# Designing a nanobody against a BMC domain

The target is a BMC domain from Eubacteriales, a fold known for building the shells of bacterial microcompartments. The site is mostly one helical face, joined by a short stretch from earlier in the chain. The binder is a 121-residue nanobody, numbered sequentially rather than by an antibody scheme.

Target sequence: MLTIRIILAPDSGTVNLLSRRTGPDGKVRLQEKRPGAIGLFEARLPDLYYYADCAVKASNVAAIEISGNCPQHVSTIALLGDVEAVRHSLGVIRQLEAEGGKDEI

Starting nanobody: QVQLVESGGGLVQAGDSLRLSCAASGLLSGIRAMGWFRQAPGREREFVASILTKTGVTYGTDSVKGRFAISRDNAKNTMYLQMNSLKPEDTAVYYCAASRLFKLDPRNVYWGQGTQVTVSS

This is the structural model for those sequences.
């Protein structure tokens, strides 16, 4: 099950909330330059990292993992970048989901 | 294996509109992105806009933002570029491109033959 959200021109309070849920590298990325948009997607870990890799290869976005209390191997990635780049990356993820999410070996 | 045919180019006045079409045929399964590039005289081919083939999500370069709109008719395998408020600097050969990747890399796309757009002042 894939949940996707986009936050345009994120409020500083929202960025602070996300900063508390990511590691040192993620905190630095959020503080270096306020992103024009934050794209969030939630997936099971194999899909999470596959989608993140596809997203960053397709657009000029940075991916950071957002920590939570999730016992079922589901987690969230935040994609940081300009609005158009984040929208494009989320579109890639949606298209991969529509294709059945397959990258068969 | 993939053929792309552009149409709709021509000579227009500044401020006019044109709609370019790109008809795709051949082995289209696995095509993930389509889009438009343009090449003005003496310049390198530059990206204009792209569309993801299944979700319809679009992306466009800043120089055409708000003036050009890319769309696609999945049933006809045809992509369009609606060009409004044309300026002389939009004069170029416009190329349709298609890729099995999500990003249109000029080194790894199928190309059309191009259609000339000329905008006079």
């Amino acid at each position: 099950m894939l949940t996707i959200r986009i936050i345009l021109a994120p409020d500083s309070g929202t960025v602070n909330l996300l900063s508390r849920r990511t590691g040192p590298d993620g905190k630095v990325r959020l503080q270096e330059k306020r992103p024009g948009a934050i794209g969030l997607f939630e997936a099971r870990l194999p899909d999470l990292y596959y989608y993140a890799d596809c997203a960053v290869k397709a657009s000029n976005v940075a991916a950071i993992e957002i920590s939570g209390n999730c016992p079922q191997h589901v987690s969230t990635i935040a994609l940081l970048g300009d609005v158009e780049a984040v929208r494009h990356s989320l579109g890639v993820i949606r298209q991969l989901e529509a294709e059945g999410g397959k990258d068969e070996i | 294996q993939v053929q792309l045919v552009e149409s709709g180019g021509g000579l227009v006045q500044a401020g006019d509109s044109l709609r370019l079409s790109c008809a795709a045929s051949g082995l289209l399964s696995g095509i993930r992105a389509m889009g438009w590039f343009r090449q003005a005289p003496g310049r390198e081919r530059e990206f204009v806009a792209s569309i993801l083939t299944k979700t319809g999500v679009t992306y466009g370069t800043d120089s055409v933002k708000g003036r050009f709109a890319i769309s696609r008719d999945n049933a006809k395998n045809t992509m369009y570029l609606q060009m409004n408020s044309l300026k002389p600097e939009d004069t170029a050969v416009y190329y349709c491109a298609a890729s099995r990747l999500f990003k249109l890399d000029p080194r790894n796309v199928y190309w059309g033959q191009g259609t000339q757009v000329t905008v006079s002042s």

All complexes here are modeled, so every structure and binding outcome is a prediction, not a measurement.

On the target, the main helix presents Glu84, Ala85, Arg87, His88, Gly91, Val92, Arg94, Gln95, Leu96, Ala98 and Glu99, with Lys57, Ala58 and Ser59 nearby. The starting nanobody lays CDR2 along this helix, reaches Gln95 and Glu99 with Arg32 of CDR1, and brings in Phe102 and Lys103 from CDR3. Every substitution is in the binder, and each variant is made from the running best and compared with it.

## The helical face and the loops that meet it

The first variant, T55Q/F102Y, is predicted to bind worse than the starting design. The binder's Thr55 rests against the target's Arg94 and Gln95, while Phe102 lies on Val92, Gln95 and Leu96. The variant cannot be placed reliably, so its new contacts are unknown. Tyrosine may bring a hydroxyl into a largely nonpolar patch, or glutamine may be too long and polar, but the effects cannot be separated.

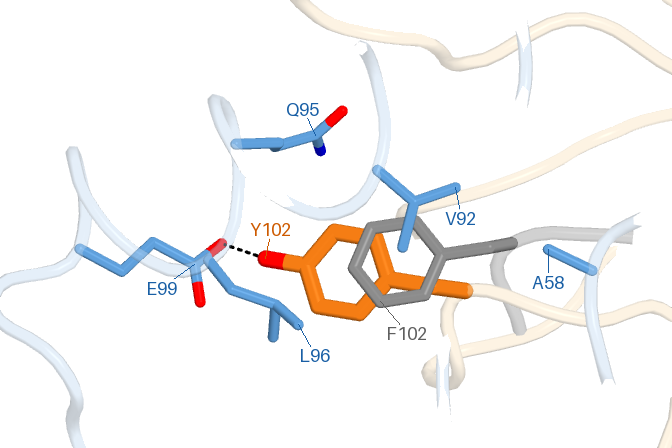
F102Y near the target's Val92, Gln95 and Leu96, with the old side chain in gray, the new one in orange and target residues in blue. Each close-up shows one of several predicted models, with close polar atoms joined by dashes; the text counts only contacts that most of the models share.

With L52S, computed binding goes down. The binder's Leu52 covers the target's Gly91 and Val92. Because glycine has no side chain, it leaves a shallow hollow on a helix that a partner's nonpolar group can fill. Serine is probably too small and polar for this, and the model finds no dependable arrangement.

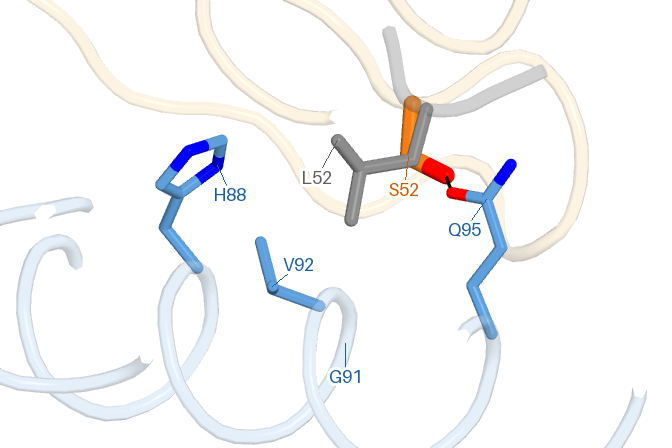
L52S beside the target's His88, Gly91 and Val92.

A33I/Y59W ranks higher and becomes the running best. The binder's Tyr59 reaches only Glu84 on the target, whereas Trp59 spreads over Ser59, Glu84, Ala85 and His88 and hydrogen bonds to Glu84. Ala33 has no consistent contact, and Ile33 just grazes His88. That histidine also gains contact with the binder's Leu52 and a backbone hydrogen bond involving Phe102. The broad indole ring is an appealing explanation, though this pair alone cannot assign the credit.

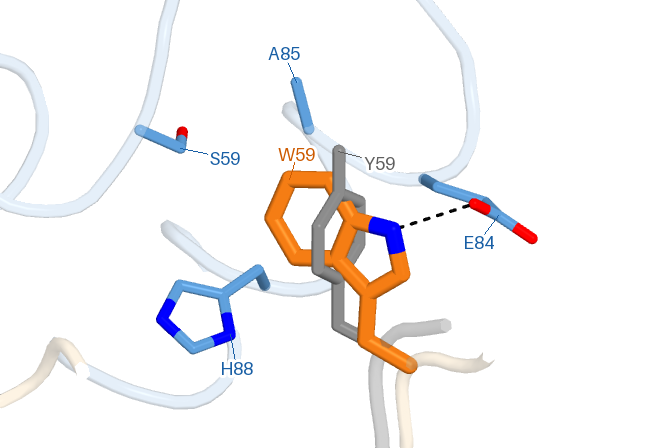
Y59W among the target's Ser59, Glu84, Ala85 and His88.

Predicted affinity is much lower with L52A. In the running best, Leu52 spans the target's His88, Gly91 and Val92, and with alanine the placement becomes uncertain. Alanine is nonpolar but short, which suggests that this position needs reach as well as hydrophobic character.

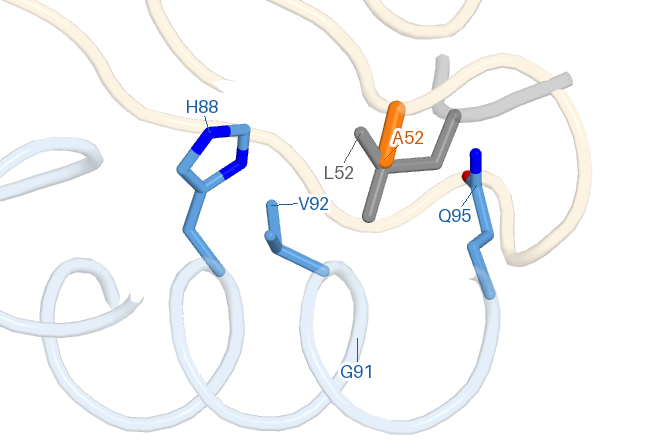
L52A facing the target's His88, Gly91 and Val92.

The reversion W59Y is predicted to destabilize the complex. It removes the indole that covers the target's Ser59, Glu84, Ala85 and His88, and no trustworthy structure emerges. Since Ile33 stays, this variant isolates position 59 and shows that tryptophan is favored over tyrosine here, plausibly for its larger surface.

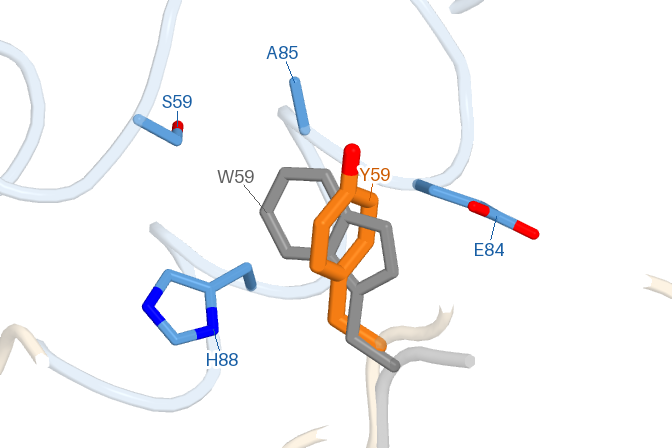
W59Y near the target's Ser59, Glu84, Ala85 and His88.

W59Y/F102V ranks far lower than the running best. Besides giving up the tryptophan, it shrinks the side chain that lies across the target's Val92, Gln95 and Leu96. The new contacts are unresolved. The drop exceeds that of W59Y alone, so valine probably covers this patch less well than a phenyl ring.

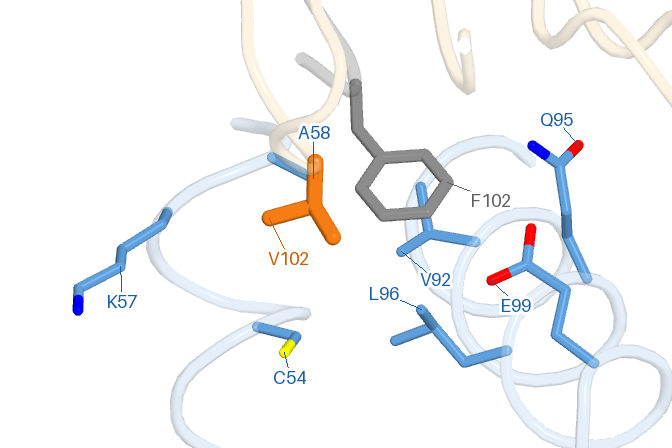
F102V with the target's Ala58, Val92, Gln95 and Leu96.

For L52H/T58W, computed binding falls sharply. A polar ring replaces the leucine over the target's His88, Gly91 and Val92, and a very bulky residue replaces the binder's Thr58, which has no lasting contact with the target. The model cannot settle the complex, and either change could be responsible.

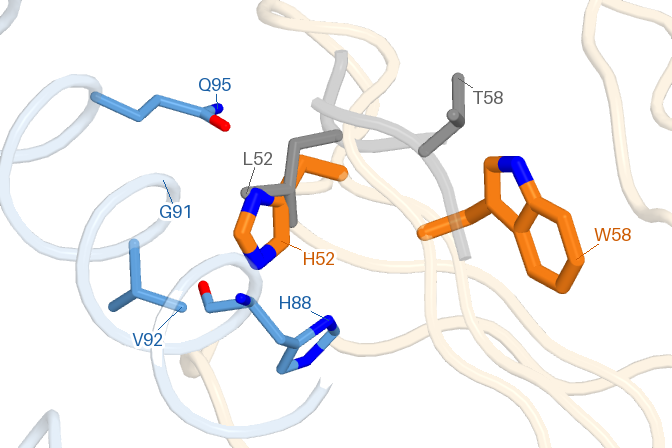
L52H and T58W, with the target's His88, Gly91, Val92 and Gln95.

V57T is predicted to bind worse. The binder's Val57 sits against the target's Gly91, and Thr57 keeps that contact. The two side chains have nearly the same shape, with a hydroxyl in place of a methyl. The likely cost is therefore chemical: a polar group is partly covered without gaining a hydrogen bond to the target.

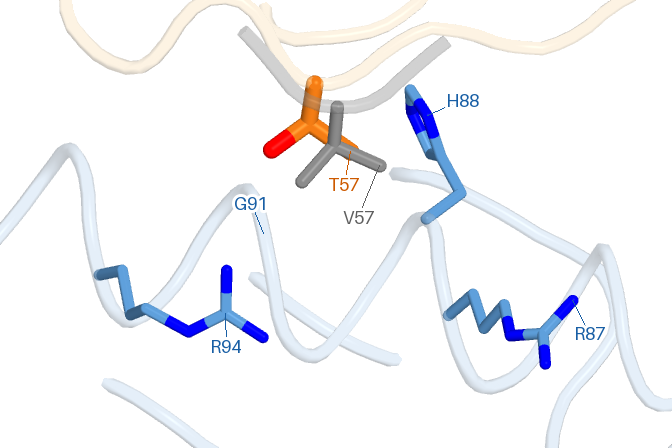
V57T over the target's Gly91, with Arg87, His88 and Arg94.

## The margins of the interface and the contacts around Gln95

I33G is predicted to destabilize the complex greatly. Ile33 only brushes the target's His88, so direct contact hardly explains the loss, and the variant yields no reliable structure. Glycine removes the side chain and loosens the backbone, so isoleucine may be helping to hold the binder's loops in shape.

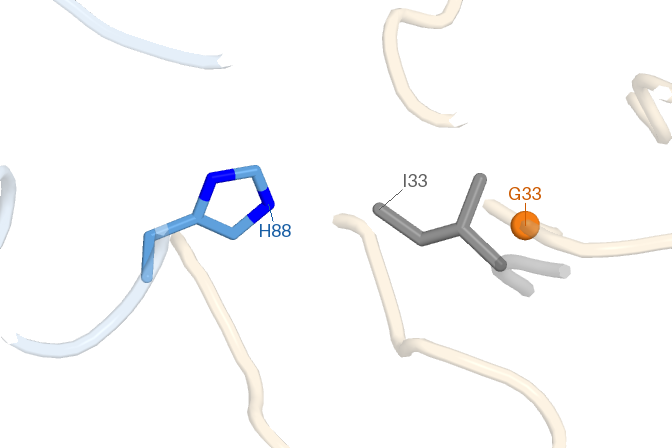
I33G near the target's His88.

With T53G/K103T, predicted affinity is far lower. The binder's Thr53 hydrogen bonds to the target's Gln95, and Lys103 lightly touches Lys57 and Ala58. Glycine cannot form a side-chain hydrogen bond and may make CDR2 more flexible, but with the complex unresolved, neither substitution can be singled out.

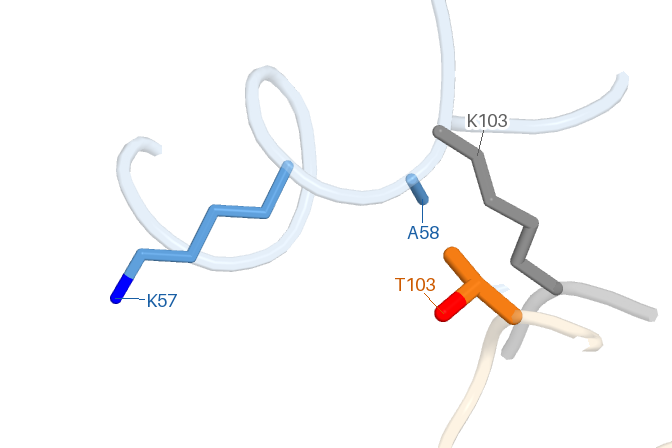
K103T beside the target's Lys57 and Ala58.

K103S alone also ranks much lower. The lysine's faint contact with the target's Lys57 and Ala58 does not account for this, and serine's position is uncertain. The long side chain may support the conformation of CDR3. As with Ile33, a residue with little target contact is not necessarily free to change.

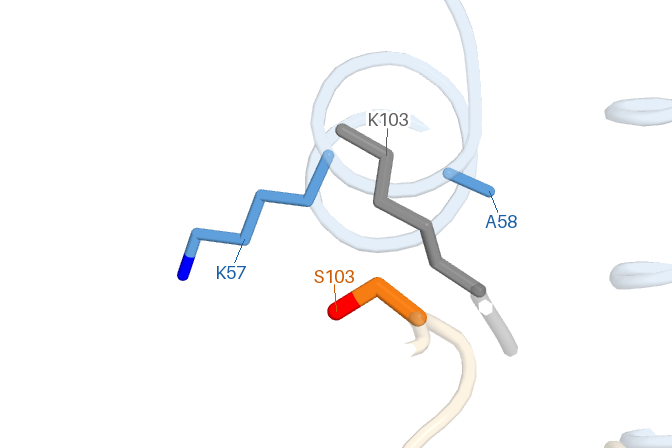
K103S beside the target's Lys57 and Ala58.

Computed binding goes up with K54L, which becomes the running best. The binder's Lys54 lies against the target's Gln95 and Glu99 and makes a backbone hydrogen bond to Gln95. Leu54 keeps both interactions with Gln95 and loses the one with Glu99, so the contacts do not explain the gain. The lysine forms no salt bridge despite the nearby acid, and leucine may offer similar packing without a charge that needs solvating.

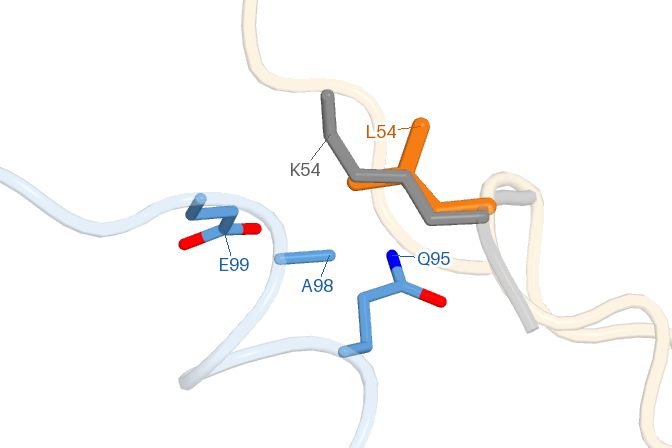
K54L against the target's Gln95, Ala98 and Glu99.

## CDR2 along the helix

L52Q/V57H is predicted to bind much worse. Leu52 and Val57 both meet the target's Gly91, and this variant makes both polar, leaving no credible model of the complex. Their shares of the loss are unknown, but the result agrees with the single substitutions in pointing to nonpolar cover for this part of the helix.

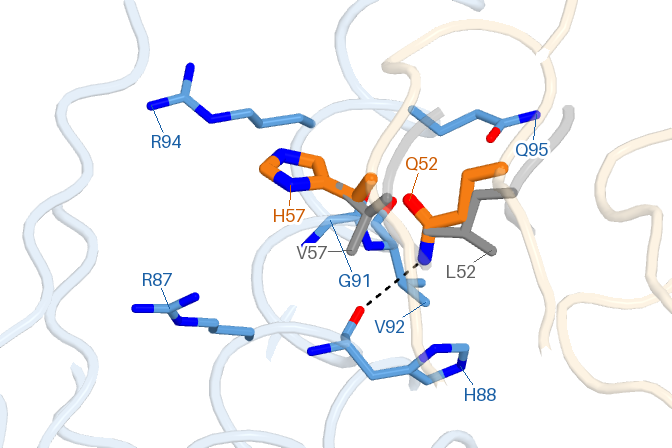
L52Q and V57H around the target's His88, Gly91 and Val92.

I33V/L54P lowers predicted affinity greatly. Valine trims the side chain near the target's His88, while proline replaces the leucine whose backbone hydrogen bonds to Gln95. Proline lacks an amide hydrogen and restricts the backbone, so it could distort this turn. That remains a guess, since the structure is uncertain and two positions change.

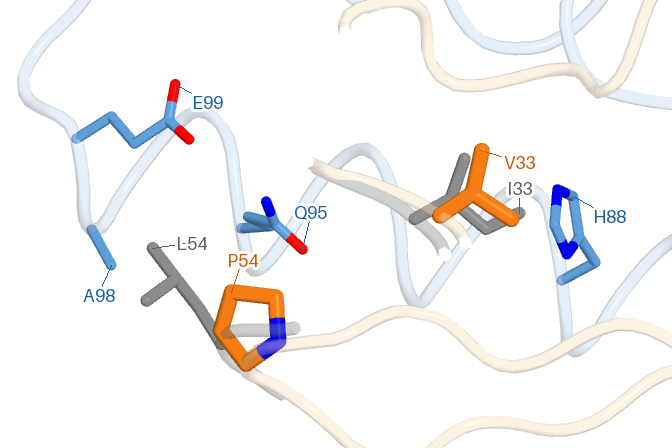
L54P and I33V, with the target's His88, Gln95 and Glu99.

V57T/W59Y ranks far lower, and here the contacts can be read. Thr57 still meets the target's Gly91, but Tyr59 touches only Glu84, giving up Ser59, Ala85, His88 and the hydrogen bond. The binder's Leu52 also loses His88. Leu54 picks up Ala98 and Glu99, evidently without making up the difference. Each substitution is unfavorable alone on the preceding running best, and their costs appear to accumulate.

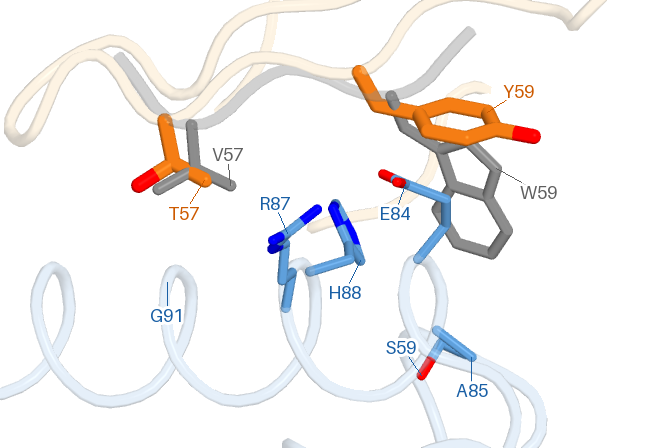
W59Y and V57T along the target's Ser59, Glu84, Ala85, His88 and Gly91.

For I33V/T53K, computed binding goes down steeply. Long, positive lysine replaces the compact threonine that hydrogen bonds to the target's Gln95, and the model cannot place the binder with confidence. Lysine may fit poorly in the turn. However, I33V is never tested alone and appears in both this variant and the one with proline, so it may contribute to both losses.

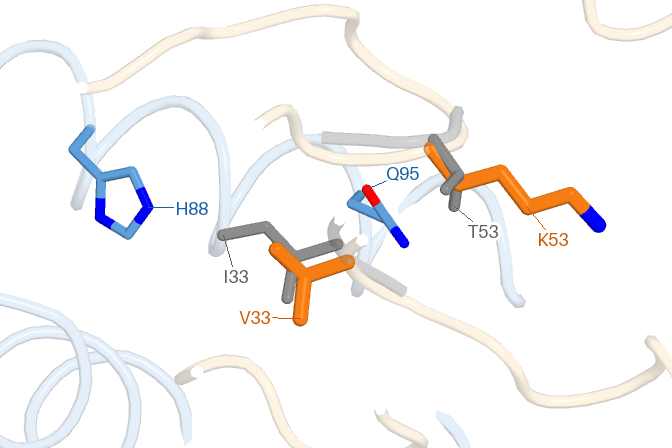
T53K and I33V, with the target's His88 and Gln95.

Even the conservative L52I is predicted to bind far worse. Isoleucine matches leucine in size and nonpolar character but branches closer to the backbone. No dependable structure results, but the inference is that fitting over the target's His88, Gly91 and Val92 depends on leucine's particular shape.

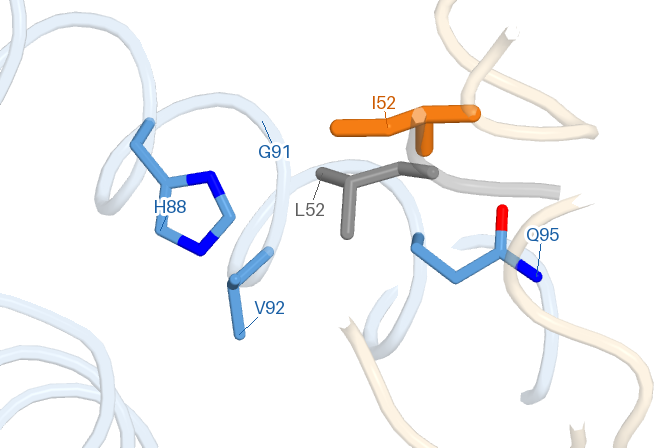
L52I facing the target's His88, Gly91 and Val92.

T55I/W59D leaves predicted affinity about the same, and the running best stands. Asp59 only skims the target's Glu84, a like charge, and loses the tryptophan's broad coverage. Meanwhile Ile55 adds Gly91 to the threonine's contacts with Arg94 and Gln95, and Leu54 gains Ala98 and Glu99. A gain at position 55 may be offsetting a loss at 59, although neither substitution is tested alone.

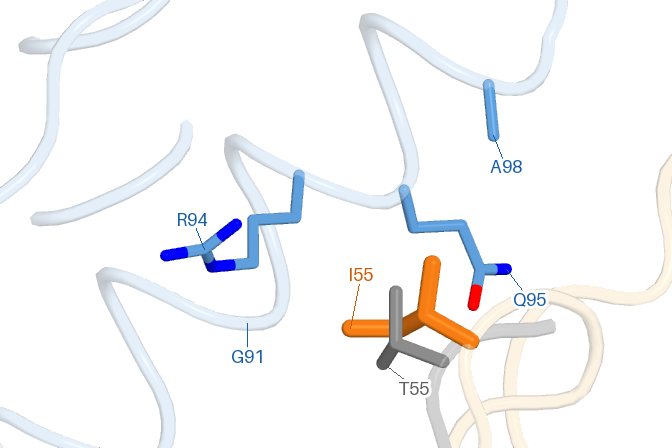
T55I against the target's Gly91, Arg94 and Gln95.

T53D/T55V is predicted to stabilize the complex and is carried forward. Val55, like isoleucine, reaches the target's Gly91 as well as Arg94 and Gln95, and it adds a backbone hydrogen bond to Gln95. At position 53, a backbone hydrogen bond to Gln95 replaces the threonine's side-chain one. The binder's framework residue Lys65 now meets Glu84, while Trp59 loses its hydrogen bond there. Nonpolar packing at 55 is a plausible source of the gain, but the credit belongs to the pair.

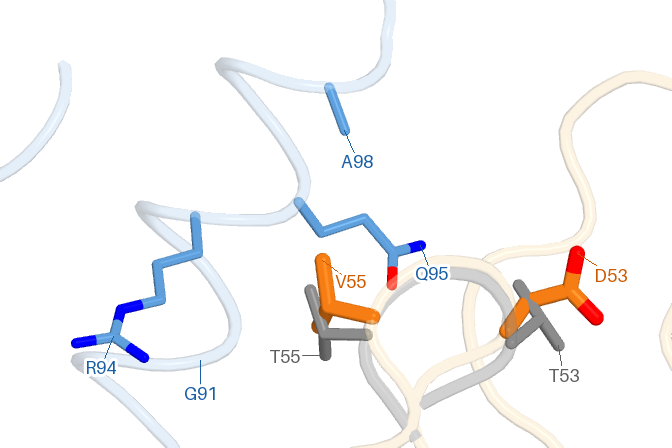
T55V and T53D by the target's Gly91, Arg94 and Gln95.

## The whole interface

This last variant is the best overall. It carries A33I/T53D/K54L/T55V/Y59W and is predicted to bind far better than the starting nanobody, with moderate confidence in the modeled interface.

Final nanobody: QVQLVESGGGLVQAGDSLRLSCAASGLLSGIRIMGWFRQAPGREREFVASILDLVGVTWGTDSVKGRFAISRDNAKNTMYLQMNSLKPEDTAVYYCAASRLFKLDPRNVYWGQGTQVTVSS

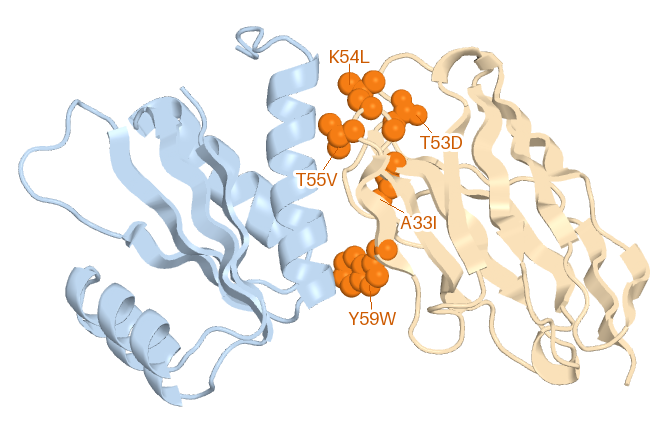
The final complex, with the target in pale blue, the binder in pale orange and the side chains that differ from the start as orange spheres.

The predictions favor nonpolar cover for the middle of the target's helix. The binder's Leu52, Val55 and Val57 gather around Gly91, with Leu52 extending to His88 and Val92. Leucine is preferred to every alternative tried at 52, and valine to threonine at 57. Phe102 covers Val92, Gln95 and Leu96, and variants with tyrosine or valine there rank lower, though each carries a second substitution.

The target's Gln95 is the polar hub, making backbone hydrogen bonds with the binder's Arg32, Asp53, Leu54 and Val55. Leucine is favored over lysine at 54. Salt bridges sit at the two ends of the site, from the binder's Arg32 to Glu99 and from Lys65 to Glu84, though neither binder residue is varied. Over the target's Ser59, Glu84, Ala85 and His88, the models prefer the broad ring of Trp59 to tyrosine.

The predictions argue against polar side chains over Gly91, against shortening or reshaping Leu52, and against cutting Ile33 or Lys103 down to very small residues, however little they touch the target. Glycine or lysine at 53 and proline at 54 also call for caution, although that evidence comes only from paired substitutions.